Q: The target is the HVO-2833 C-terminal domain-containing protein from Halobacteria.

Target sequence: MQTGEDTDALQAAPDWKMTGLGRFAVYGLQFFLAGEPPFWYAPDEELPPAEVVCHTLLLDSGSRRVSYSMLLIEAEDIDQETLVETAQWYDLEPTVKALYRPLQGDFDRPDDLPVILPKKDEYMALKEQYGVA

Starting minibinder: SLSPEEIIEKVREALKKVAEKGSLRDLVLIRLTMSPKQFAEVGLKMLRELREFREKHNIKGIEKIVKRQEKAVSKYLKRNQ

Predicted starting complex, target first:
Amino acid sequence: MQTGEDTDALQAAPDWKMTGLGRFAVYGLQFFLAGEPPFWYAPDEELPPAEVVCHTLLLDSGSRRVSYSMLLIEAEDIDQETLVETAQWYDLEPTVKALYRPLQGDFDRPDDLPVILPKKDEYMALKEQYGVA
Amino acid sequence: SLSPEEIIEKVREALKKVAEKGSLRDLVLIRLTMSPKQFAEVGLKMLRELREFREKHNIKGIEKIVKRQEKAVSKYLKRNQ
């Protein structure tokens, strides 16, 4: 588990990229993350938003992370096929597929899903708050 | 926090899942939750485990993880010389 004191060491290592919720700021989604440690990733290659979604859900798939992941998917217009393919590496295919239900207009919340989906009004308010069309 | 030996045991358990199911989930999770201090302690040993696994198995995705770990270890060593 990363701590706040480790942040200074990571800032001295510019090749390491932040991932998880902290990276959403790169896409204009600046969340208040008090008490959330940054998670760092040192890729040889680009860190695409589909990977950032998967890292976020891998670290914690609670309802807050689900809602924020939906925001990033819409903000970056992440193709479902691309995200599902990425999710295969992380064993997150059912989770990712569940997120596309409300993103495609189906805000039913069956109780057999691997995550808790937001209500339509909650998600729409979140989109307005963070300026996601 | 986990000791260096505990982290390496988790790496070995995660690699068993890669061999059994092709799932990189646990292996990537270990890497994502590794602090810089933990990386300094076990980063090279983790790389050795990954390389040994690569030699024994032909699994897609593992080569990418090996190369990522090689680059991270190399950059870490250059900074601390």
């Amino acid at each position: 588990m990363q701590t706040g004191e480790d942040t200074d060491a990571l800032q001295a290592a510019p090749d390491w990229k932040m991932t998880g919720l902290g990276r959403f700021a790169v896409y204009g989604l600046q969340f208040f993350l008090a008490g959330e440690p940054p998670f760092w990733y040192a890729p040889d290659e680009e860190l695409p938003p589909a990977e950032v979604v998967c890292h976020t859900l891998l670290l914690d798939s609670g309802s807050r992370r689900v809602s924020y992941s939906m925001l990033l998917i819409e903000a970056e217009d992440i193709d479902q096929e691309t995200l599902v393919e990425t999710a295969q590496w992380y064993d997150l295919e059912p989770t990712v597929k569940a997120l596309y239900r409300p993103l495609q207009g189906d805000f039913d919340r069956p109780d057999d899903l691997p995550v808790i989906l937001p209500k339509k009004d909650e998600y729409m308010a979140l989109k307005e708050q963070y300026g996601v069309a | 926090s986990l000791s260096p030996e505990e982290i390496i045991e988790k790496v070995r358990e995660a690699l068993k899942k890669v061999a059994e199911k092709g799932s990189l989930r646990d292996l990537v999770l270990i890497r994502l939750t590794m602090s810089p201090k933990q990386f300094a302690e076990v980063g090279l040993k983790m790389l050795r485990e990954l390389r040994e696994f690569r030699e024994k198995h032909n699994i897609k995705g593992i080569e990418k993880i090996v190369k990522r770990q090689e680059k991270a270890v190399s950059k870490y060593l250059k900074r601390n010389q």

A: Every structure and binding outcome here comes from prediction rather than measurement.

Q: Is the binder edit R25->F likely to strengthen binding?

A: No, it probably weakens it. R25, in helix 2, rests against target L58, and with phenylalanine the binder has no reliable placement. An aromatic ring can suit a leucine neighbour, but this site may need arginine's flexibility or charge.

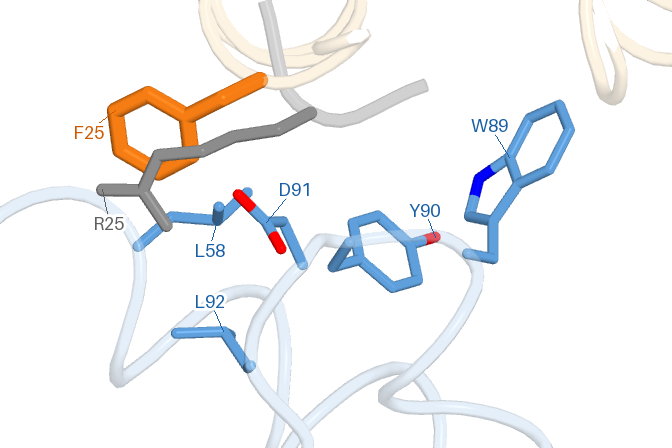
R25->F near target L58, Y90 and D91, with the old side chain gray, the new one orange and target residues blue. Dashes in these pictures mark polar contacts in a single prediction; the discussion ignores those that don't recur across predictions.

Q: Is L32->M + K71->H + R79->Y favourable or unfavourable?

A: Neither; it looks neutral in the prediction. Binder M32 keeps target H55 and exchanges Y41 for L58 and L59, while H71 only grazes target D44. Y79 trades a salt bridge to target D15 for a hydrogen bond to Q11's backbone and packing along A12 to P14. Gains and losses may cancel.

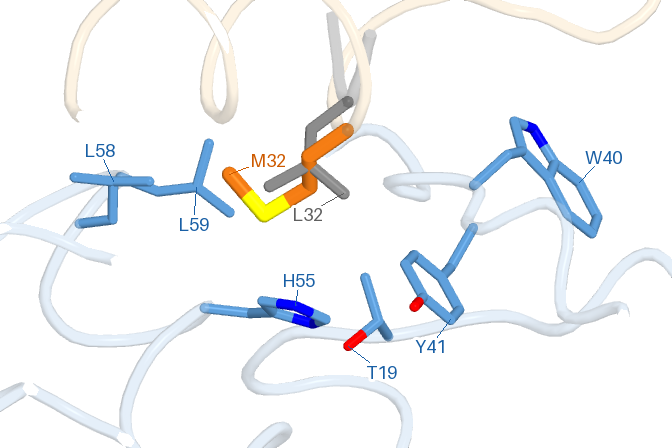
L32->M among target Y41, H55, L58 and L59.

Q: Is L24->Y + R25->E better, worse or the same as the starting design?

A: Worse, by prediction, with no dependable bound arrangement. Binder L24 originally lies against target W89, their backbones hydrogen-bonded. Tyrosine may crowd that spot, or losing R25 beside target L58 may again be the trouble.

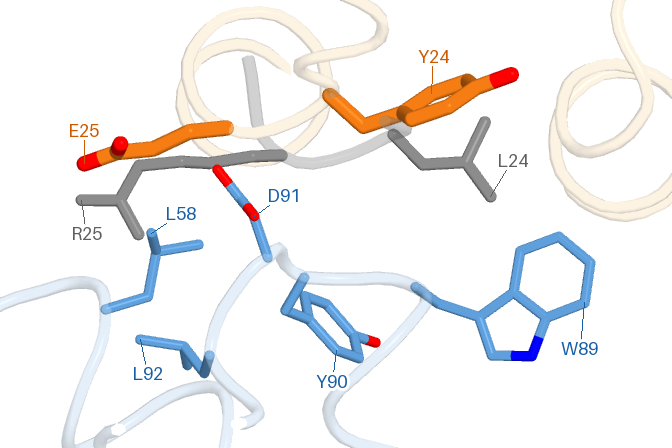
L24->Y + R25->E beside target L58, W89 and D91.

Q: What's the likely effect of K75->E?

A: Likely a gain in binding, making this the best design so far. In helix 4, K75 lies against target D15; E75 packs against target P43, and binder R79 picks up target P14. That packing may outweigh placing a negative charge near D15, though the contacts explain the gain only partly.

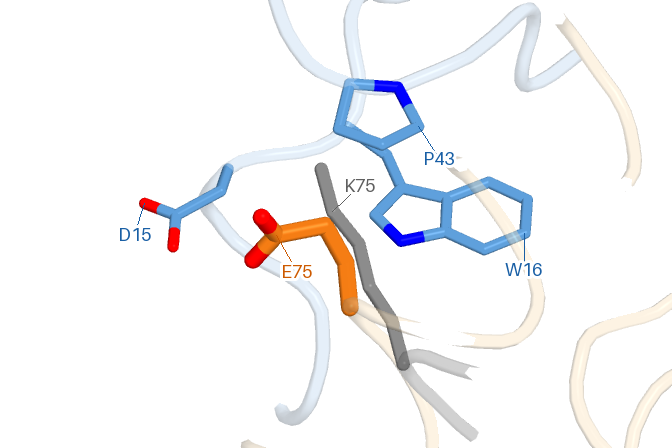
K75->E near target D15, W16 and P43.

Q: With E75 carried forward, is L24->R + R68->M likely to strengthen binding?

A: No, it is probably neutral, and neither edit stays. R24 preserves the backbone bond and packing with target W89, suggesting some freedom of side chain there. M68 loses arginine's hydrogen bond to target Y41 but still lies against that residue, and touches D44 instead of A42.

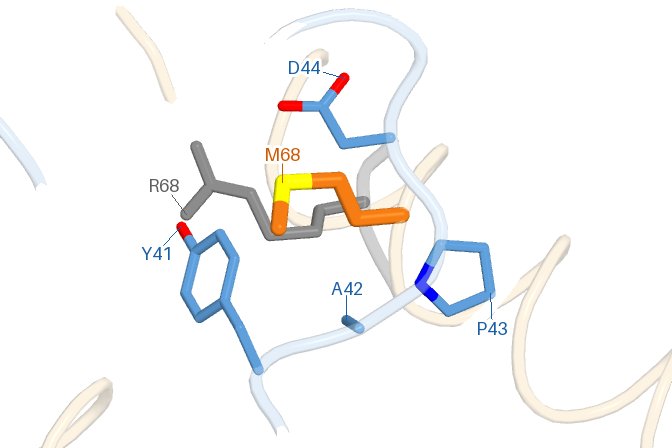
R68->M beside target Y41, A42 and D44.

Q: State whether R68->K + R79->Q is favourable or unfavourable.

A: Unfavourable, as modelled. K68 keeps the hydrogen bond to target Y41 without the packing on Y41 and A42. Q79 gives up a salt bridge to target D15 and a hydrogen bond to A12's backbone, merely brushing that loop. Arginine's reach and broad charged tip may matter at either position.

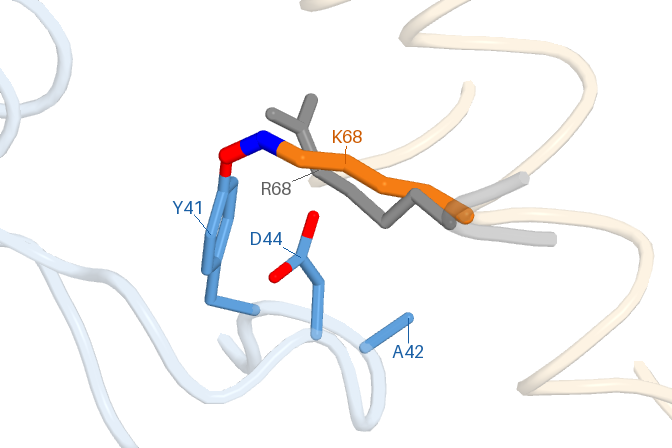
R68->K near target Y41, A42 and D44.

Q: How does L29->D + L32->W + P36->Q compare with the best design so far?

A: It is predicted to be far worse, and no convincing complex emerges. Beforehand, binder L29 meets target L59, L32 meets target H55 and L59, and P36 meets target A9 and L10. Burying aspartate against leucine could be costly, and tryptophan may not fit, but the effects cannot be separated.

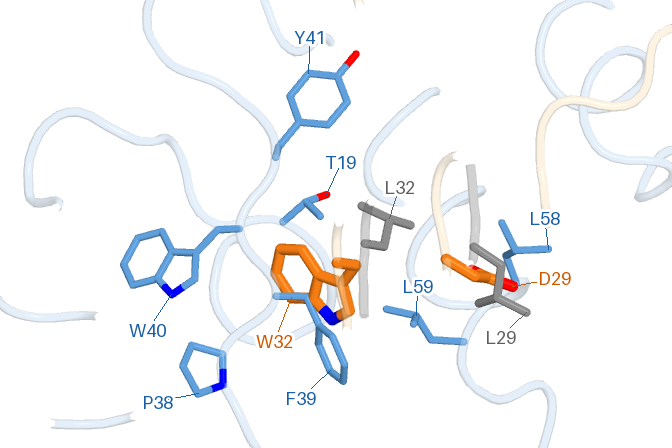
L29->D + L32->W laid onto the earlier design's pose, near target Y41, L58 and L59.

Q: What's the likely effect of G61->A?

A: Likely no real change, so glycine stays. Either residue in this binder loop only skims target W89, leaving an added methyl little to do. Binder K64 gains contact with W89, while R79 loses target P14.

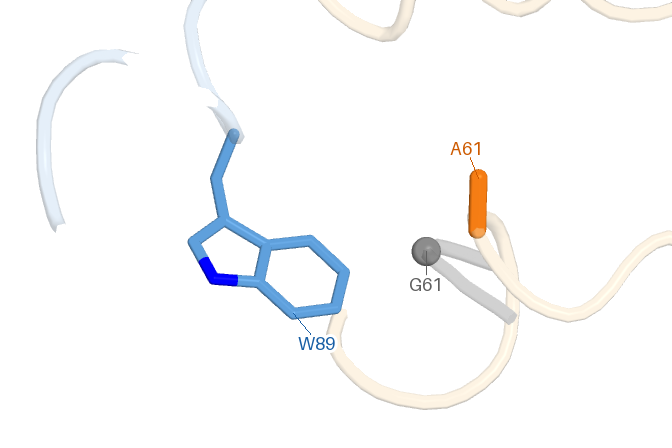
G61->A beside target W89, with the old binder laid onto the new pose.

Q: Is S23->K + F39->D + A72->Y likely to strengthen binding?

A: No, it probably weakens it greatly, and the binder's position becomes uncertain. Before the edits, S23 hydrogen-bonds to target D91, binder F39 touches target W16, and A72 sits against target W16 and P43. A lost bond, a charge beside tryptophan or crowding by tyrosine could each contribute.

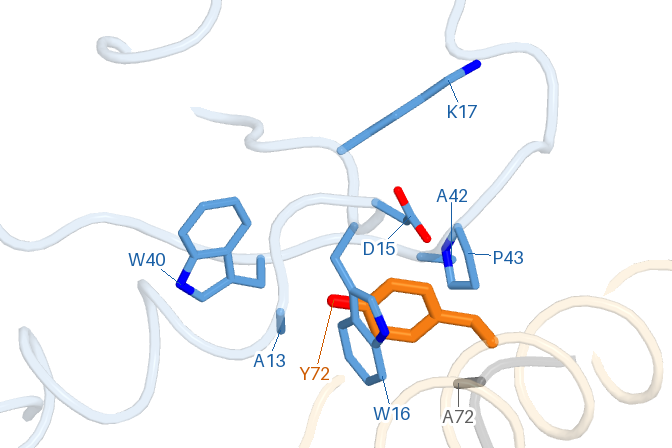
A72->Y laid onto the earlier design's pose, near target W16 and P43.

Q: Is L32->N + S35->T favourable or unfavourable?

A: Strongly unfavourable in the prediction, with no trustworthy placement. Binder L32 had covered target H55 and L59, and loop residue S35 had touched target D6. Polar asparagine plausibly suits the leucine's patch poorly, though threonine may share the blame.

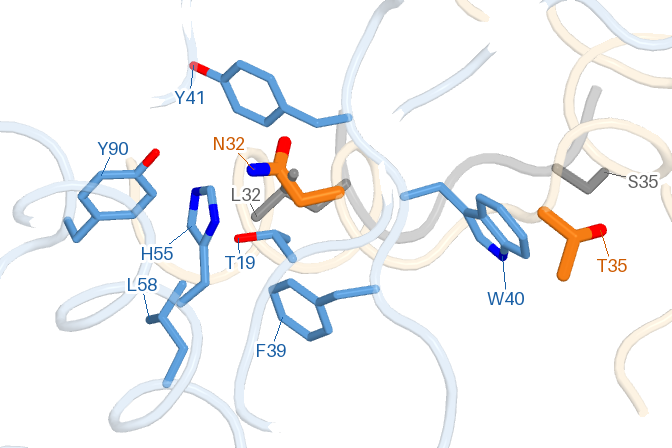
L32->N + S35->T with target T19, Y41 and H55.

Q: Is L24->V + P36->Y better, worse or the same?

A: Far better, by prediction, and both edits join E75 in the best design so far. V24 retains the backbone bond and packing with target W89 and adds Y90. In helix 3, Y36 lies against target D6 and A9, where proline met A9 and L10. Binder R31 gains target Y41, and L32 gains target T19 and F39, although some contacts go, including binder F39's with target W16. Helix 2 may sit more snugly, but neither edit can be credited alone.

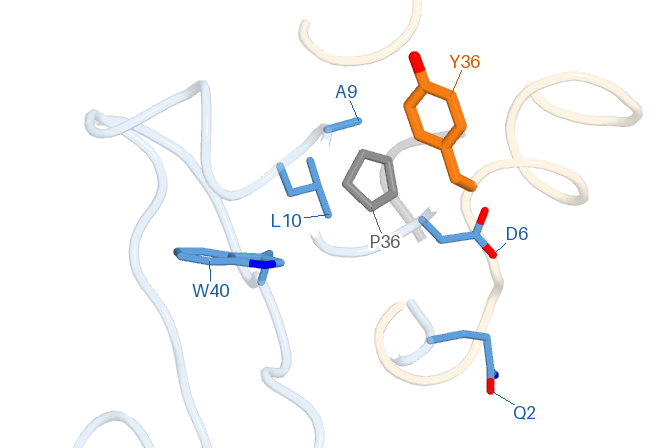
P36->Y near target D6, A9 and L10.

Q: What's the likely effect of V24->L + Y36->E + L77->K?

A: Likely a loss in binding. L24 gives up target Y90, and E36 scarcely reaches target A9, where tyrosine covered D6 and A9. Binder position 77 has no lasting contact either way. R31 loses its packing on target Y41 and L32 loses target T19, so the previous step's closer fit seems partly undone.

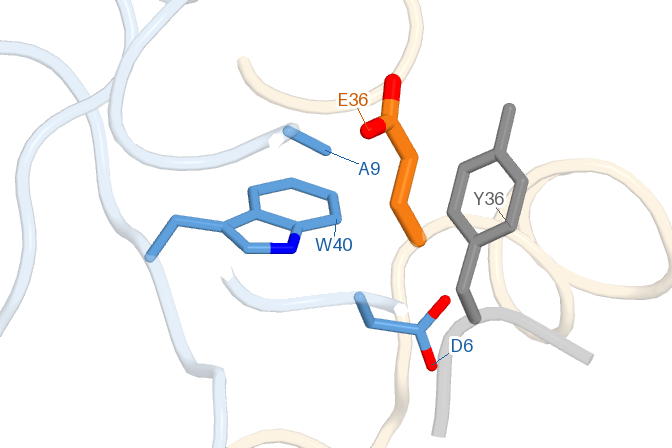
Y36->E near target D6, A9 and W40.

Q: Is Y36->E + R68->Q likely to strengthen binding?

A: No, it probably weakens it sharply. Binder R68 forms salt bridges with target E45 and E51; neutral glutamine hydrogen-bonds to target Y41 and E45 but cannot pair charges. E36 leaves target D6 and A9 and just brushes L10. The binder also shifts, separating V24 from target Y90 and R31 from target Y41.

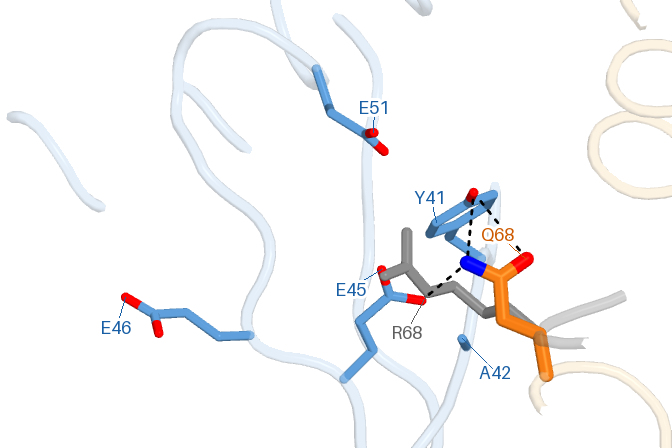
R68->Q among target Y41, E45 and E51.

Q: State whether L32->V + Y36->F + I62->L is favourable or unfavourable.

A: Unfavourable, as computed. The shorter V32 keeps target T19, Y41 and L59 but loses target F39, H55 and a backbone bond to M1. F36, lacking the hydroxyl, keeps target A9 without D6, and loop residue L62 loses isoleucine's contact with target W89. These conservative edits seem to thin the packing at each site.

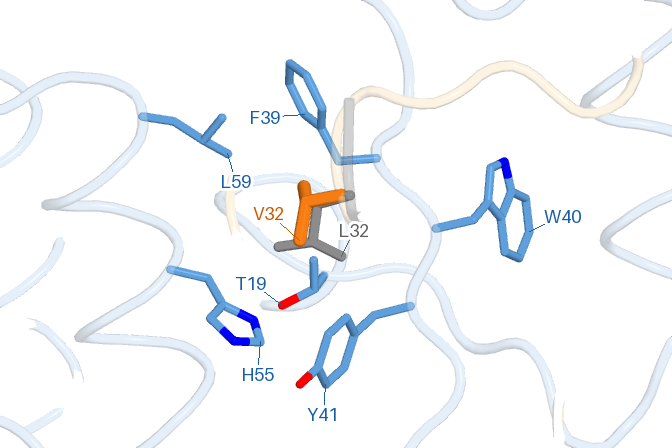
L32->V among target T19, F39, Y41, H55 and L59.

Q: How does L29->I + T33->H + K71->F compare with the best design so far?

A: It is predicted to be worse. I29 still meets target L58, and H33 rests on target L59, which threonine hardly reached. F71, however, swaps a salt bridge with target E45 for packing on P43 and D44, and binder R31 and L32 lose hydrogen bonds to the target backbone. The new packing apparently does not repay those losses.

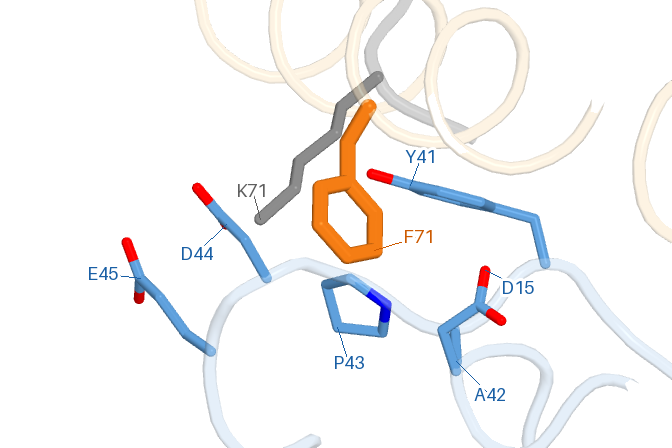
K71->F beside target P43, D44 and E45.

Q: What's the likely effect of Y36->E + K45->E + R68->Q?

A: Likely a gain in binding, and all three edits enter the best design so far. E36 replaces tyrosine's packing on target D6 and A9 with a backbone-to-backbone bond to D8, packing on L10 and a hydrogen bond to Q11's backbone. Q68 forgoes arginine's salt bridges, hydrogen-bonding to target Y41 and D44 and lying against P43.

Only K45->E distinguishes this from the much poorer Y36->E + R68->Q, so it makes the difference in this setting. Yet binder position 45, in helix 3, has no stable target contact before or after. Its effect is presumably indirect, and the contacts do not reveal how.

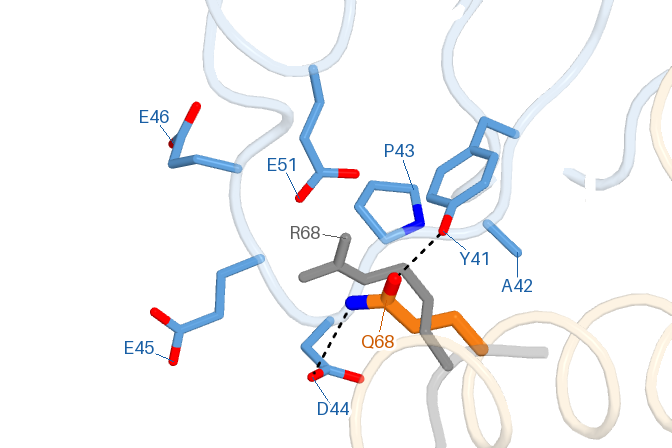
R68->Q among target Y41, P43, D44 and E45.

Q: Is L32->E + Q68->R likely to strengthen binding?

A: No, it probably weakens it greatly, leaving no reliable complex. Binder L32 had nestled against target T19, H55 and L59, while Q68 bonded to target Y41 and D44. Since earlier designs accommodate R68, burying a charge at 32 is the likelier cause, though this step does not isolate it.

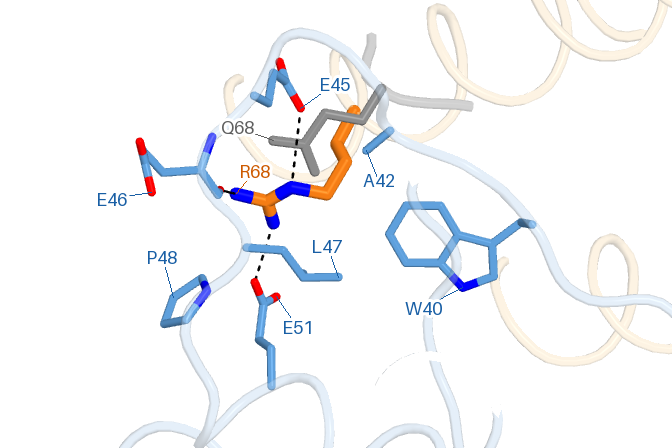
Q68->R near target E45, E46 and E51.

Q: Is T33->I + K64->E favourable or unfavourable?

A: Strongly unfavourable, as modelled. Binder position 33 only skims target L59 with either residue, and E64 loses lysine's faint contact with target D44. Elsewhere, R31 loses its bond to target W40's backbone, L32 loses target T19, and I65 loses target Y90. Repulsion from the acidic target loop could contribute, but the edited sites' light contacts hardly explain so large a drop.

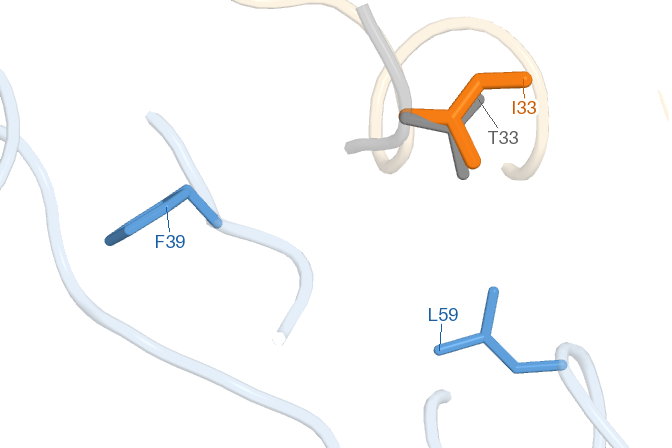
T33->I beside target F39 and L59.

Q: Is R79->Y better, worse or the same as the best design so far?

A: Far worse, by prediction. Binder R79 lies along target Q11 and hydrogen-bonds to its backbone, whereas tyrosine merely grazes P14. Binder R31, L32 and I62 also lose contacts. Y79 was part of a neutral combination earlier, when it did bond to Q11, so its cost probably depends on the surrounding design.

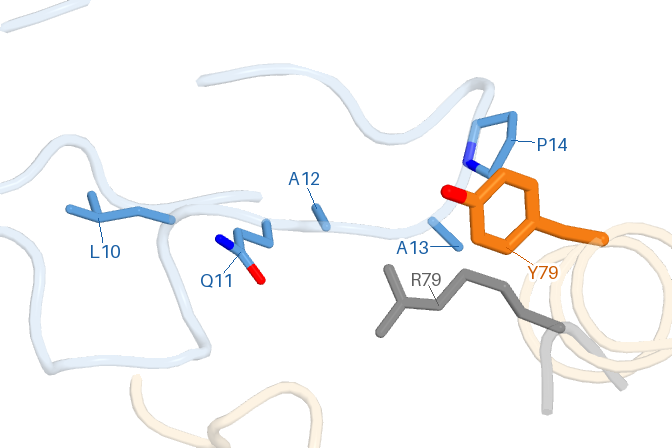
R79->Y near target Q11, A12 and P14.

Q: Which design is best overall?

A: The one carrying L24->V + P36->E + K45->E + R68->Q + K75->E. It is predicted to bind far better than the start, with a confidently modelled interface.

Final sequence: SLSPEEIIEKVREALKKVAEKGSVRDLVLIRLTMSEKQFAEVGLEMLRELREFREKHNIKGIEKIVKQQEKAVSEYLKRNQ

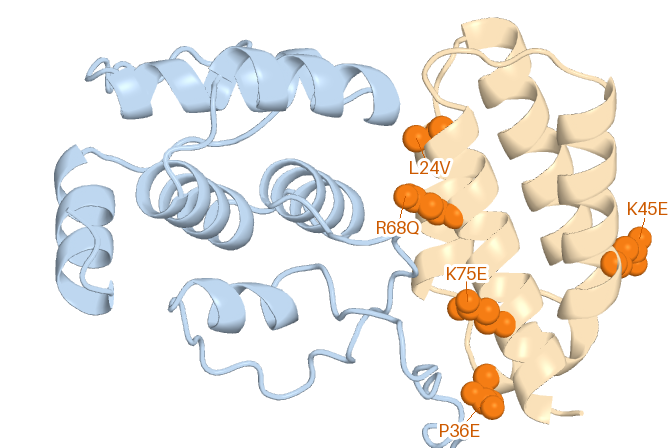
The whole final complex, with the target pale blue, the binder pale orange and side chains that differ from the start as orange spheres.

Q: What does this target want from a binder?

A: The predictions favour a largely nonpolar face on helix 2. Binder V24 packs against target W89 and Y90 while bonding to W89's backbone, V28 and L29 cover target L58 and L59, and L32 fits against target T19, H55 and L59. Arginine suits binder position 25, R31 bonds to target W40's backbone, and binder I62 and I65 add packing around target W89.

Along the target's loops, they favour hydrogen-bonding side chains: binder Q68 for target Y41 and D44, E75 for target W16, and E36 and R79 for target Q11's backbone. The E36 and Q68 pair comes out ahead only with binder E45; without it, Y36 and R68 are preferred.

They disfavour phenylalanine at binder position 25 and, in the final setting, tyrosine at 79. Polar, charged, bulky or shorter residues at 32, and acids at 25, 29, 39 or 64, also look best avoided, though that evidence comes from combined edits.